Interviewer: The site on the flagellar protein FliJ is a stretch of helical surface where nonpolar side chains lie among glutamines and charged residues. How does a binder cover the greasy parts while satisfying their polar neighbours? Here are the target and a 91-residue minibinder.

Target: MARFRFPLQAVLDLREREEQEQQRAVAEVESERRELERRLAEFQRAISGCKAHLRQTLGPGHGAVNTGAARLQMNASIHMQAQAQAVVLQLAGVHRRLERARAGLREASRRRKAIELLRDRREAAWRDALQRREASELDEMAVMRAGRDADGSLKT

Starting binder: MLEFVKRFIRLNFRWFKNMASDDFDDDDDLWILYQVKNFVEFVKKKFKEEYSEDIKELLKKELKKIKEKIKKNGFSEKTEKLLAEIEKIID

Structure prediction before any mutation:
Amino acid sequence: MARFRFPLQAVLDLREREEQEQQRAVAEVESERRELERRLAEFQRAISGCKAHLRQTLGPGHGAVNTGAARLQMNASIHMQAQAQAVVLQLAGVHRRLERARAGLREASRRRKAIELLRDRREAAWRDALQRREASELDEMAVMRAGRDADGSLKT
Amino acid sequence: MLEFVKRFIRLNFRWFKNMASDDFDDDDDLWILYQVKNFVEFVKKKFKEEYSEDIKELLKKELKKIKEKIKKNGFSEKTEKLLAEIEKIID
Repeated sequence: MARFRFPLQAVLDLREREEQEQQRAVAEVESERRELERRLAEFQRAISGCKAHLRQTLGPGHGAVNTGAARLQMNASIHMQAQAQAVVLQLAGVHRRLERARAGLREASRRRKAIELLRDRREAAWRDALQRREASELDEMAVMRAGRDADGSLKT
Repeated sequence: MLEFVKRFIRLNFRWFKNMASDDFDDDDDLWILYQVKNFVEFVKKKFKEEYSEDIKELLKKELKKIKEKIKKNGFSEKTEKLLAEIEKIID
């Protein structure tokens, strides 16, 4: 049976590989973003825990910080806040990289879709031509049978 | 650069809002506002060239959101003074 051959199949295959490469680039940056968000959530829980523990250590008032343990807890929460701010800075940078990666994927996807649409149109045209050829061959066979019966319509 | 600085500011204020307690505690509010003050000072120093009217407006907008969150629990005199100090530093 006849088989459709797309002369630009190698180009389509290349564009598919390029698109897949961009998909992996986006996924890698998304993984970085998710890790940074996870670290922020951990810092939030740790700081909240330090503040809750500090309230228990200081008693009902908020003024008397006279123990070494309370000072260490306060210093730890300040240090974790600084670390969290550093992670937020990294997260802002990752957001910029993610926007760039997504733009690259959109472009690669557009280029692949353009070639794929061309292939689909050529395949549809090829299929329609094949179907018309088969219909013409059946009509030709019917005319030969009618001509063999001497109906006399072959002259038209 | 300007869009990066705006994103950095928004993410930091998201952090500050998440750290703000739903329960009233004046010491928690003061701690958050002190961190906000330090952050505004950092932005002014680190991003001096980008520190425009756009950035001032963004900082004031985000500070207003924090004010509204802590205002549900009421304001102490110390909290009002620190808020005023932060607003002054933004300008």

Designer: Every structure and outcome here is a prediction, with no measured affinity behind it. Each design is compared with the template, the best so far.

Interviewer: The binder's R7, in its first helix, lies against the target's H95 and pairs with E99. Does R7→D give better affinity?

Designer: Yes, better predicted affinity, and this becomes the template. D7 forms a salt bridge with the target's R96 instead, while the binder's L11 gains H95 and its Q35 loses Q81. An acid probably suits a position so near R96.

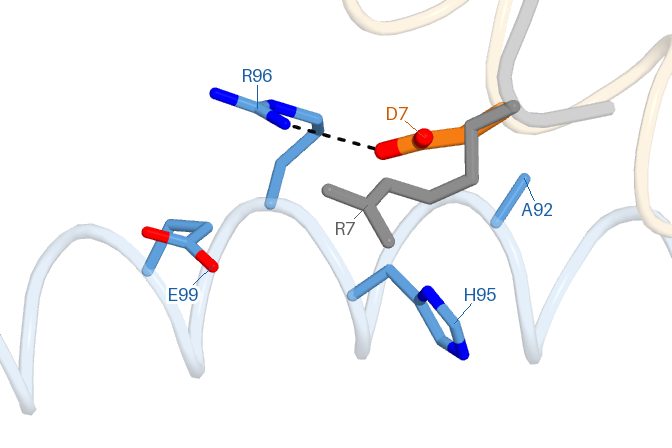
R7→D beside target A92, H95, R96 and E99, with the old side chain gray, the new one orange and target residues blue. Each close-up shows one of several predicted models, with close polar atoms joined by dashes; the discussion ignores those that don't recur across predictions.

Interviewer: In that helix, F4 covers the target's L89, A92, G93 and R96, and L11 touches L91, A92 and H95. Would F4→K with L11→K compromise the hold?

Designer: Yes, severely in the model, which finds no reliable placement for the binder. Two charges probably sit badly on this largely nonpolar surface, though their effects can't be separated here.

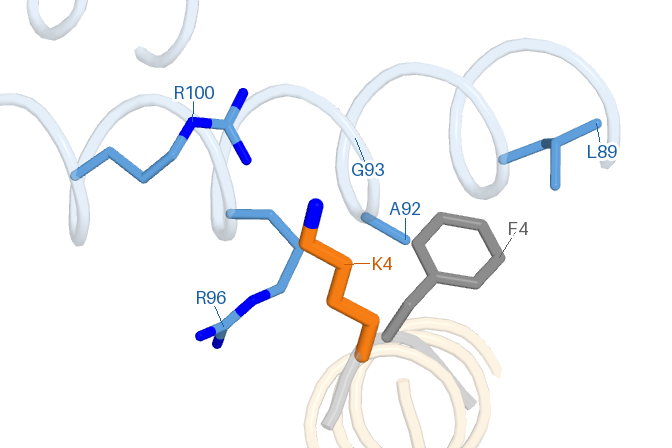
F4→K, laid onto the template's pose, near target L89, A92, G93, R96 and R100.

Interviewer: The binder's I32, in the second helix, has no lasting target contact. Can you tell me whether I32→T damages the interface?

Designer: No, predicted binding holds. Threonine makes no lasting contact either, which probably explains the tie. The template stays.

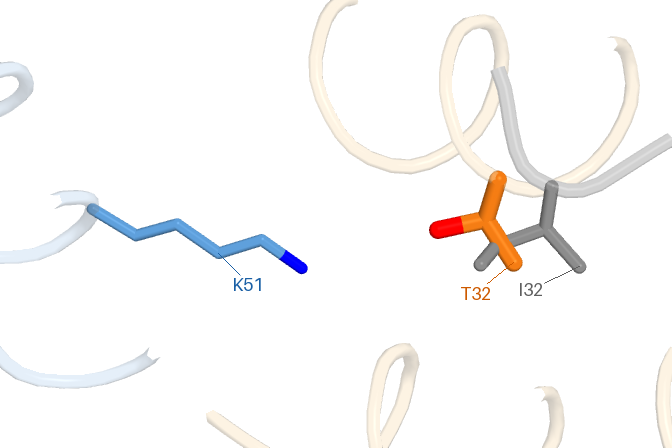
I32→T near target K51.

Interviewer: F4 sits on its patch beside R96, and the binder's W15 spans the target's L40, F43, Q44, I47 and A84. Is F4→W with W15→I worth synthesizing for tighter binding?

Designer: No, it is predicted to bind far worse, with no convincing docked arrangement. Isoleucine may be too small to replace that broad ring, or tryptophan too bulky at position 4.

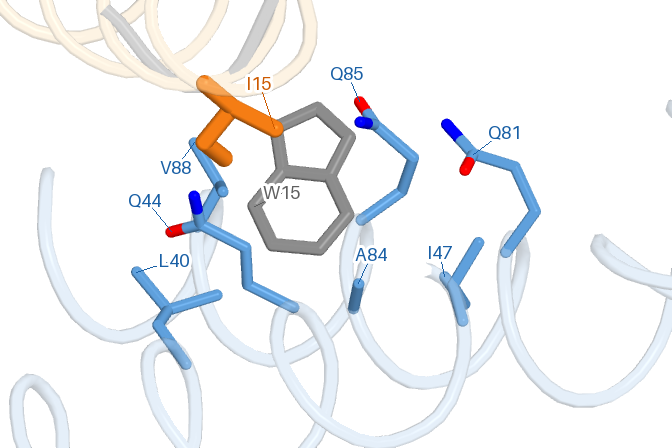
W15→I, laid onto the template's pose, among target L40, Q44, I47, Q81, A84, Q85 and V88.

Interviewer: Along the first helix, E3 touches the target's R96, L11 meets L91, A92 and H95, and M19 rests on Q44 and I47. Good or bad for binding: E3→I, L11→K and M19→Q?

Designer: Very bad, by the prediction, and the binder's position becomes uncertain. L11→K has now appeared in two such designs, making it a suspect, but removing an acid near R96 or putting an amide against I47 could also hurt.

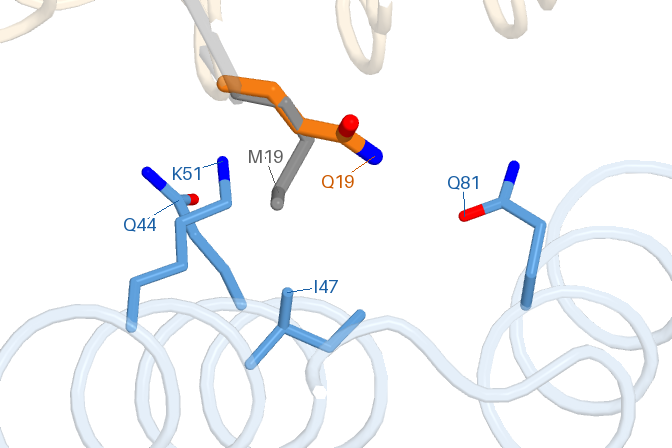
M19→Q, laid onto the template's pose, near target Q44, I47, K51 and Q81.

Interviewer: Does F4→R alone, replacing the ring on the target's L89, A92, G93 and R96, improve affinity?

Designer: No, computed affinity is far poorer, and no trustworthy complex emerges. This single edit is enough. Arginine likely sacrifices nonpolar packing while bringing a positive charge close to R96.

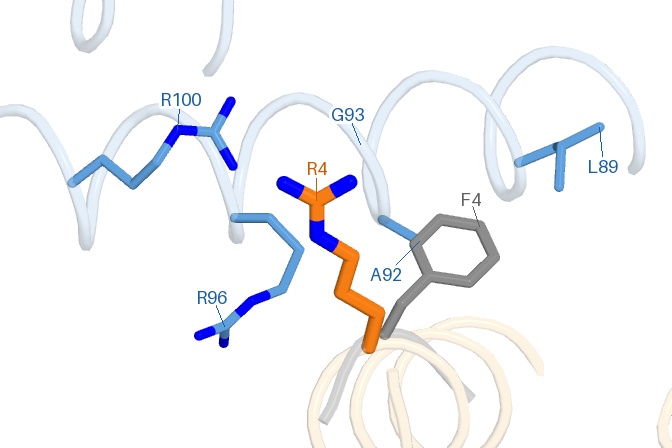
F4→R, laid onto the template's pose, near target L89, A92, G93, R96 and R100.

Interviewer: The binder's F16 has no consistent target contact, N18 has a backbone hydrogen bond with Q44, and M19 touches Q44 and I47. Would F16→W, N18→R and M19→L weaken the hold?

Designer: Unlikely; the modelled hold tightens, and all three enter the template. W16 grazes the target's Q81 and Q85, R18 pairs with E37, and L19 keeps methionine's partners. Further along, the binder's D23 pairs with R55, D28 pairs with K51, and W31 leans on K51. The gain may come from this wider settling, and no single edit can claim it.

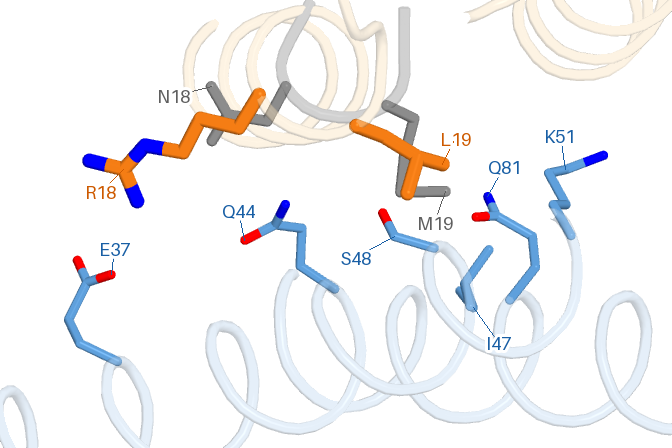
M19→L and N18→R among target E37, Q44, I47, S48, K51 and Q81.

Interviewer: The binder's F8 lies on the target's V88, L89 and A92, and N12 hydrogen-bonds to Q85. Do F8→Y and N12→S harm the interface?

Designer: No, binding is predicted to benefit, and both are carried forward. Y8 keeps V88 and L89 and adds a hydrogen bond to Q85. S12 also bonds to Q85, and the binder's W15 gains V88. Tyrosine plausibly suits a boundary between greasy and polar surface, although the smaller serine may contribute too.

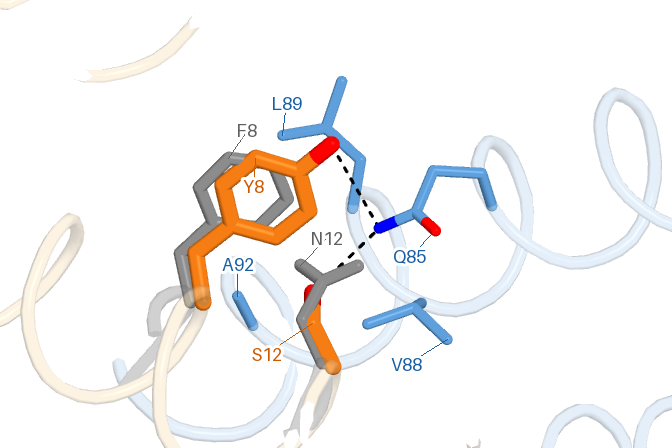
F8→Y and N12→S beside target Q85, V88, L89 and A92.

Interviewer: So Y8 engages Q85, V88 and L89, while L11 covers L91, A92 and H95. The binder's loop residue D25 just brushes R55. Is a design with Y8→K, L11→I and D25→P worth making?

Designer: No, expected binding is much worse, without a dependable binding position. Losing the ring for a charge is a plausible cause, but isoleucine's branching or proline's constraint on the loop could share the blame.

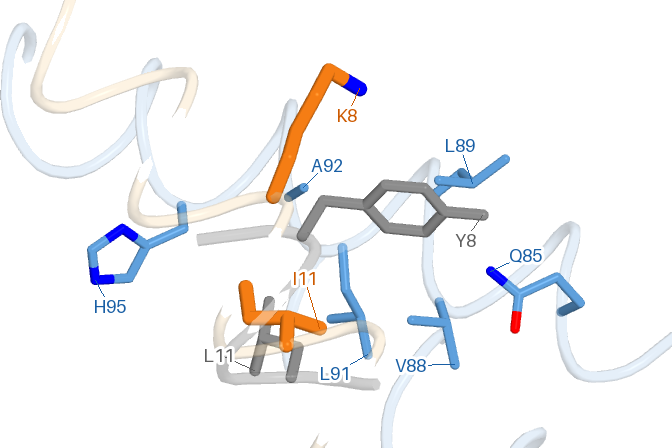
L11→I and Y8→K near target Q85, V88, L89, L91, A92 and H95.

Interviewer: The binder's Y34, in the second helix, keeps no regular contact with the target. Is Y34→Q good or bad for binding?

Designer: Neither, in the prediction, so the template stands. Glutamine also stays clear, suggesting this position lies outside the interface.

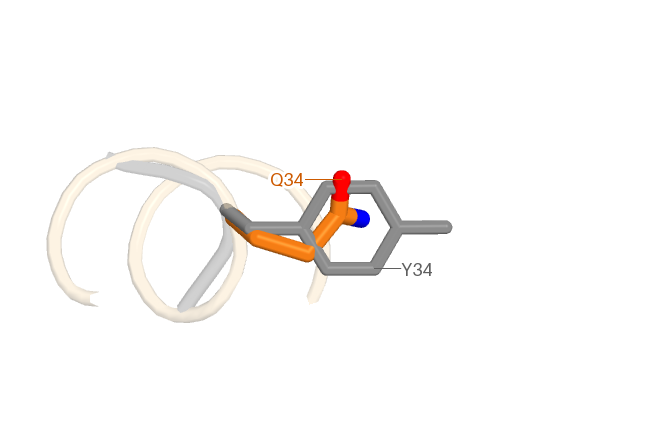
Y34→Q, with no target residue close enough to draw.

Interviewer: W15 covers the target's L40, F43, Q44, I47, A84 and V88 and hydrogen-bonds to Q81. The binder's W31 touches I47, K51, S77 and Q81, while its third-helix I70 has no stable contact. Do W15→F, W31→A and I70→L raise affinity?

Designer: No, predicted affinity is about equal, and the template is unchanged. F15 keeps most of the packing but loses V88 and the hydrogen bond. A31 only skims Q81, and L70 stays away. The binder's R18 lets go of E37 and its F24 of K51, while W16 settles on Q85 and L19 on Q81. Those new contacts may compensate, and a smaller ring seems adequate at 15.

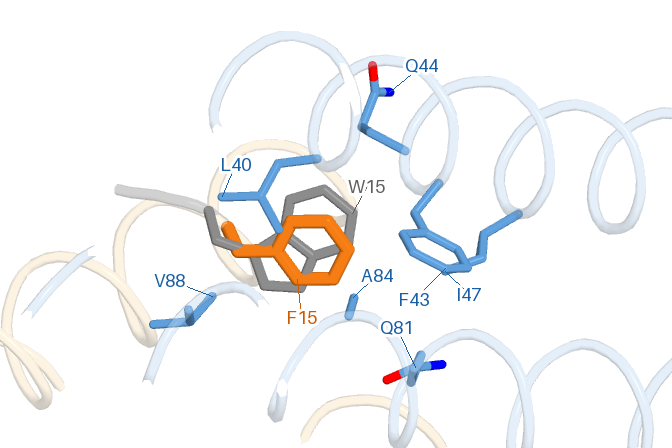
W15→F among target L40, F43, Q44, I47, Q81, A84 and V88.

Interviewer: The binder's R18 pairs with the target's E37 and has a backbone hydrogen bond with Q44. Would R18→L loosen the hold?

Designer: Unlikely; the computed hold stays about the same, and the template keeps arginine. L18 rests against Q44 instead. The salt bridge seems dispensable, perhaps because the binder's R14 also pairs with E37.

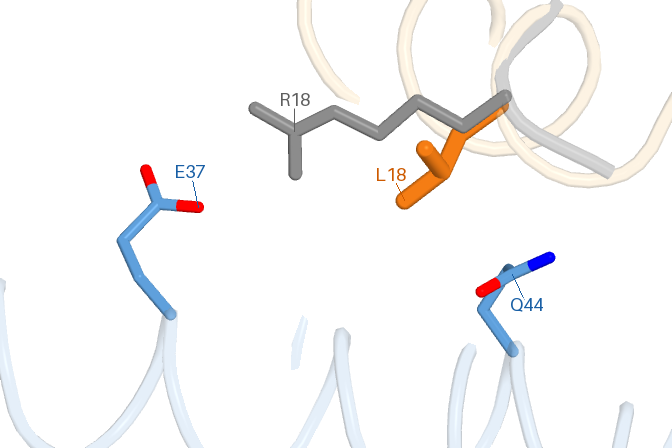
R18→L beside target E37 and Q44.

Interviewer: R14 has that E37 pairing, S12 bonds to the target's Q85, and the second helix's F39 grazes Q85. Do S12→A, R14→L and F39→M damage the interface?

Designer: Yes, predicted binding suffers. A12 only brushes Q85 and V88, L14 and M39 find no lasting partner, and the binder's W31 loses S77. Giving up two polar links together is a likely reason, though neither is isolated.

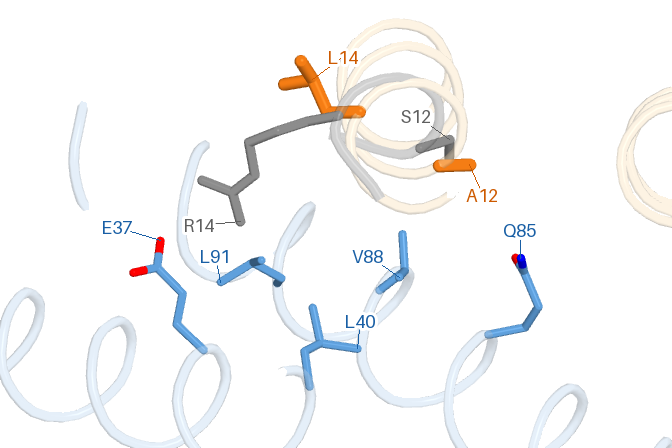
S12→A and R14→L near target E37, L40, Q85, V88 and L91.

Interviewer: F4 covers the target's L89, A92, G93 and R96, L11 meets L91, A92 and H95, and the loop's F24 touches K51. Are F4→S, L11→V and F24→Y worth synthesizing together?

Designer: No, modelled binding is worse. S4 hardly reaches R96, V11 trades H95 for V88, and Y24 merely skims R55. The binder's E3 loses R96, while its D22 gains hydrogen bonds to Q44 and S48. Lost packing at 4 probably costs something, yet this design falls less far than those with a positive charge there.

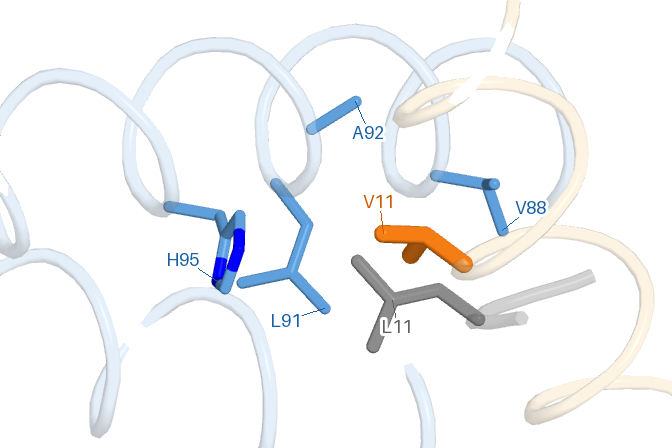
L11→V beside target V88, L91, A92 and H95.

Interviewer: Y8 bonds to the target's Q85 and lies on V88 and L89. The binder's W16 lightly touches Q81 and Q85, and F39 brushes Q85. Good or bad: Y8→Q, W16→Y and F39→L?

Designer: Predicted to be very bad, and the binder docks differently. Q8 only grazes L40 and V88, Y16 hydrogen-bonds to Q81, and L39 skims Q81 and Q85. The ring at 8 may help fix the binder's position, though the other edits could matter.

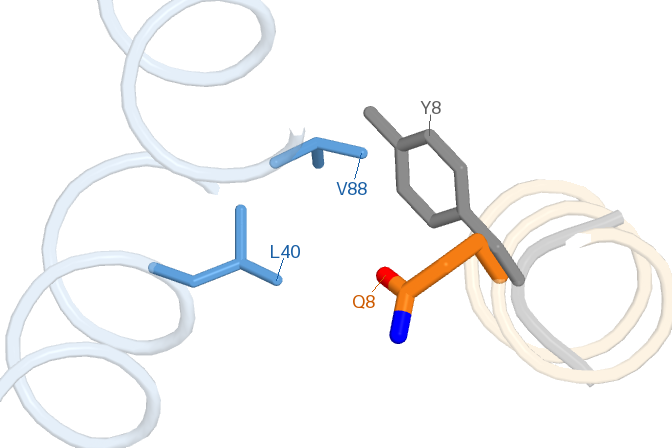
Y8→Q near target L40 and V88, with the old binder laid onto the new pose.

Interviewer: Which design comes out best overall?

Designer: The template carrying R7→D, F8→Y, N12→S, F16→W, N18→R and M19→L. Its predicted binding is far better than the start's, and its interface is modelled with confidence.

Final binder: MLEFVKDYIRLSFRWWKRLASDDFDDDDDLWILYQVKNFVEFVKKKFKEEYSEDIKELLKKELKKIKEKIKKNGFSEKTEKLLAEIEKIID

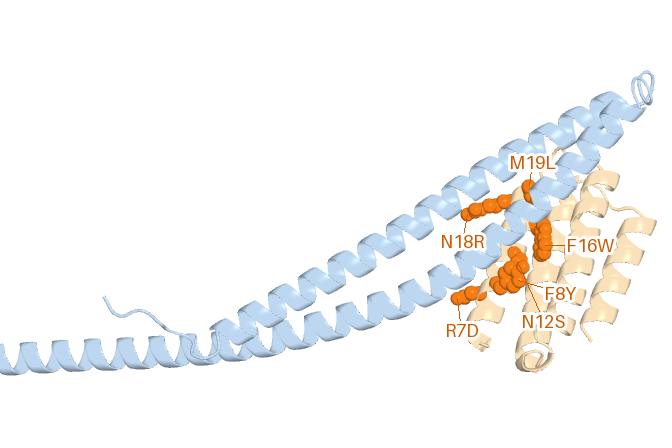
The final complex, with the target pale blue, the binder pale orange and side chains that differ from the start as orange spheres.

Interviewer: What does this target want from a binder?

Designer: The predictions favor a first helix that lays nonpolar side chains along the site: phenylalanine at 4 over the target's L89 to R96, tyrosine at 8 on V88 and L89, leucine at 11 on L91 and A92, an aromatic at 15 across L40, F43 and I47, and leucine at 19 against I47.

Around them, they favor an acid at 7 facing R96, hydrogen bonds from 8 and 12 to Q85, and arginine at 14 facing E37. Binder acids at 23 and 28 meet the target's R55 and K51, while positions 18, 32 and 34 tolerate the edits tried. The clearest thing to avoid is a positive charge at 4. Lysine at 8 or 11 and losing the ring at 8 or 15 also look unfavorable, though that evidence comes only from combined edits.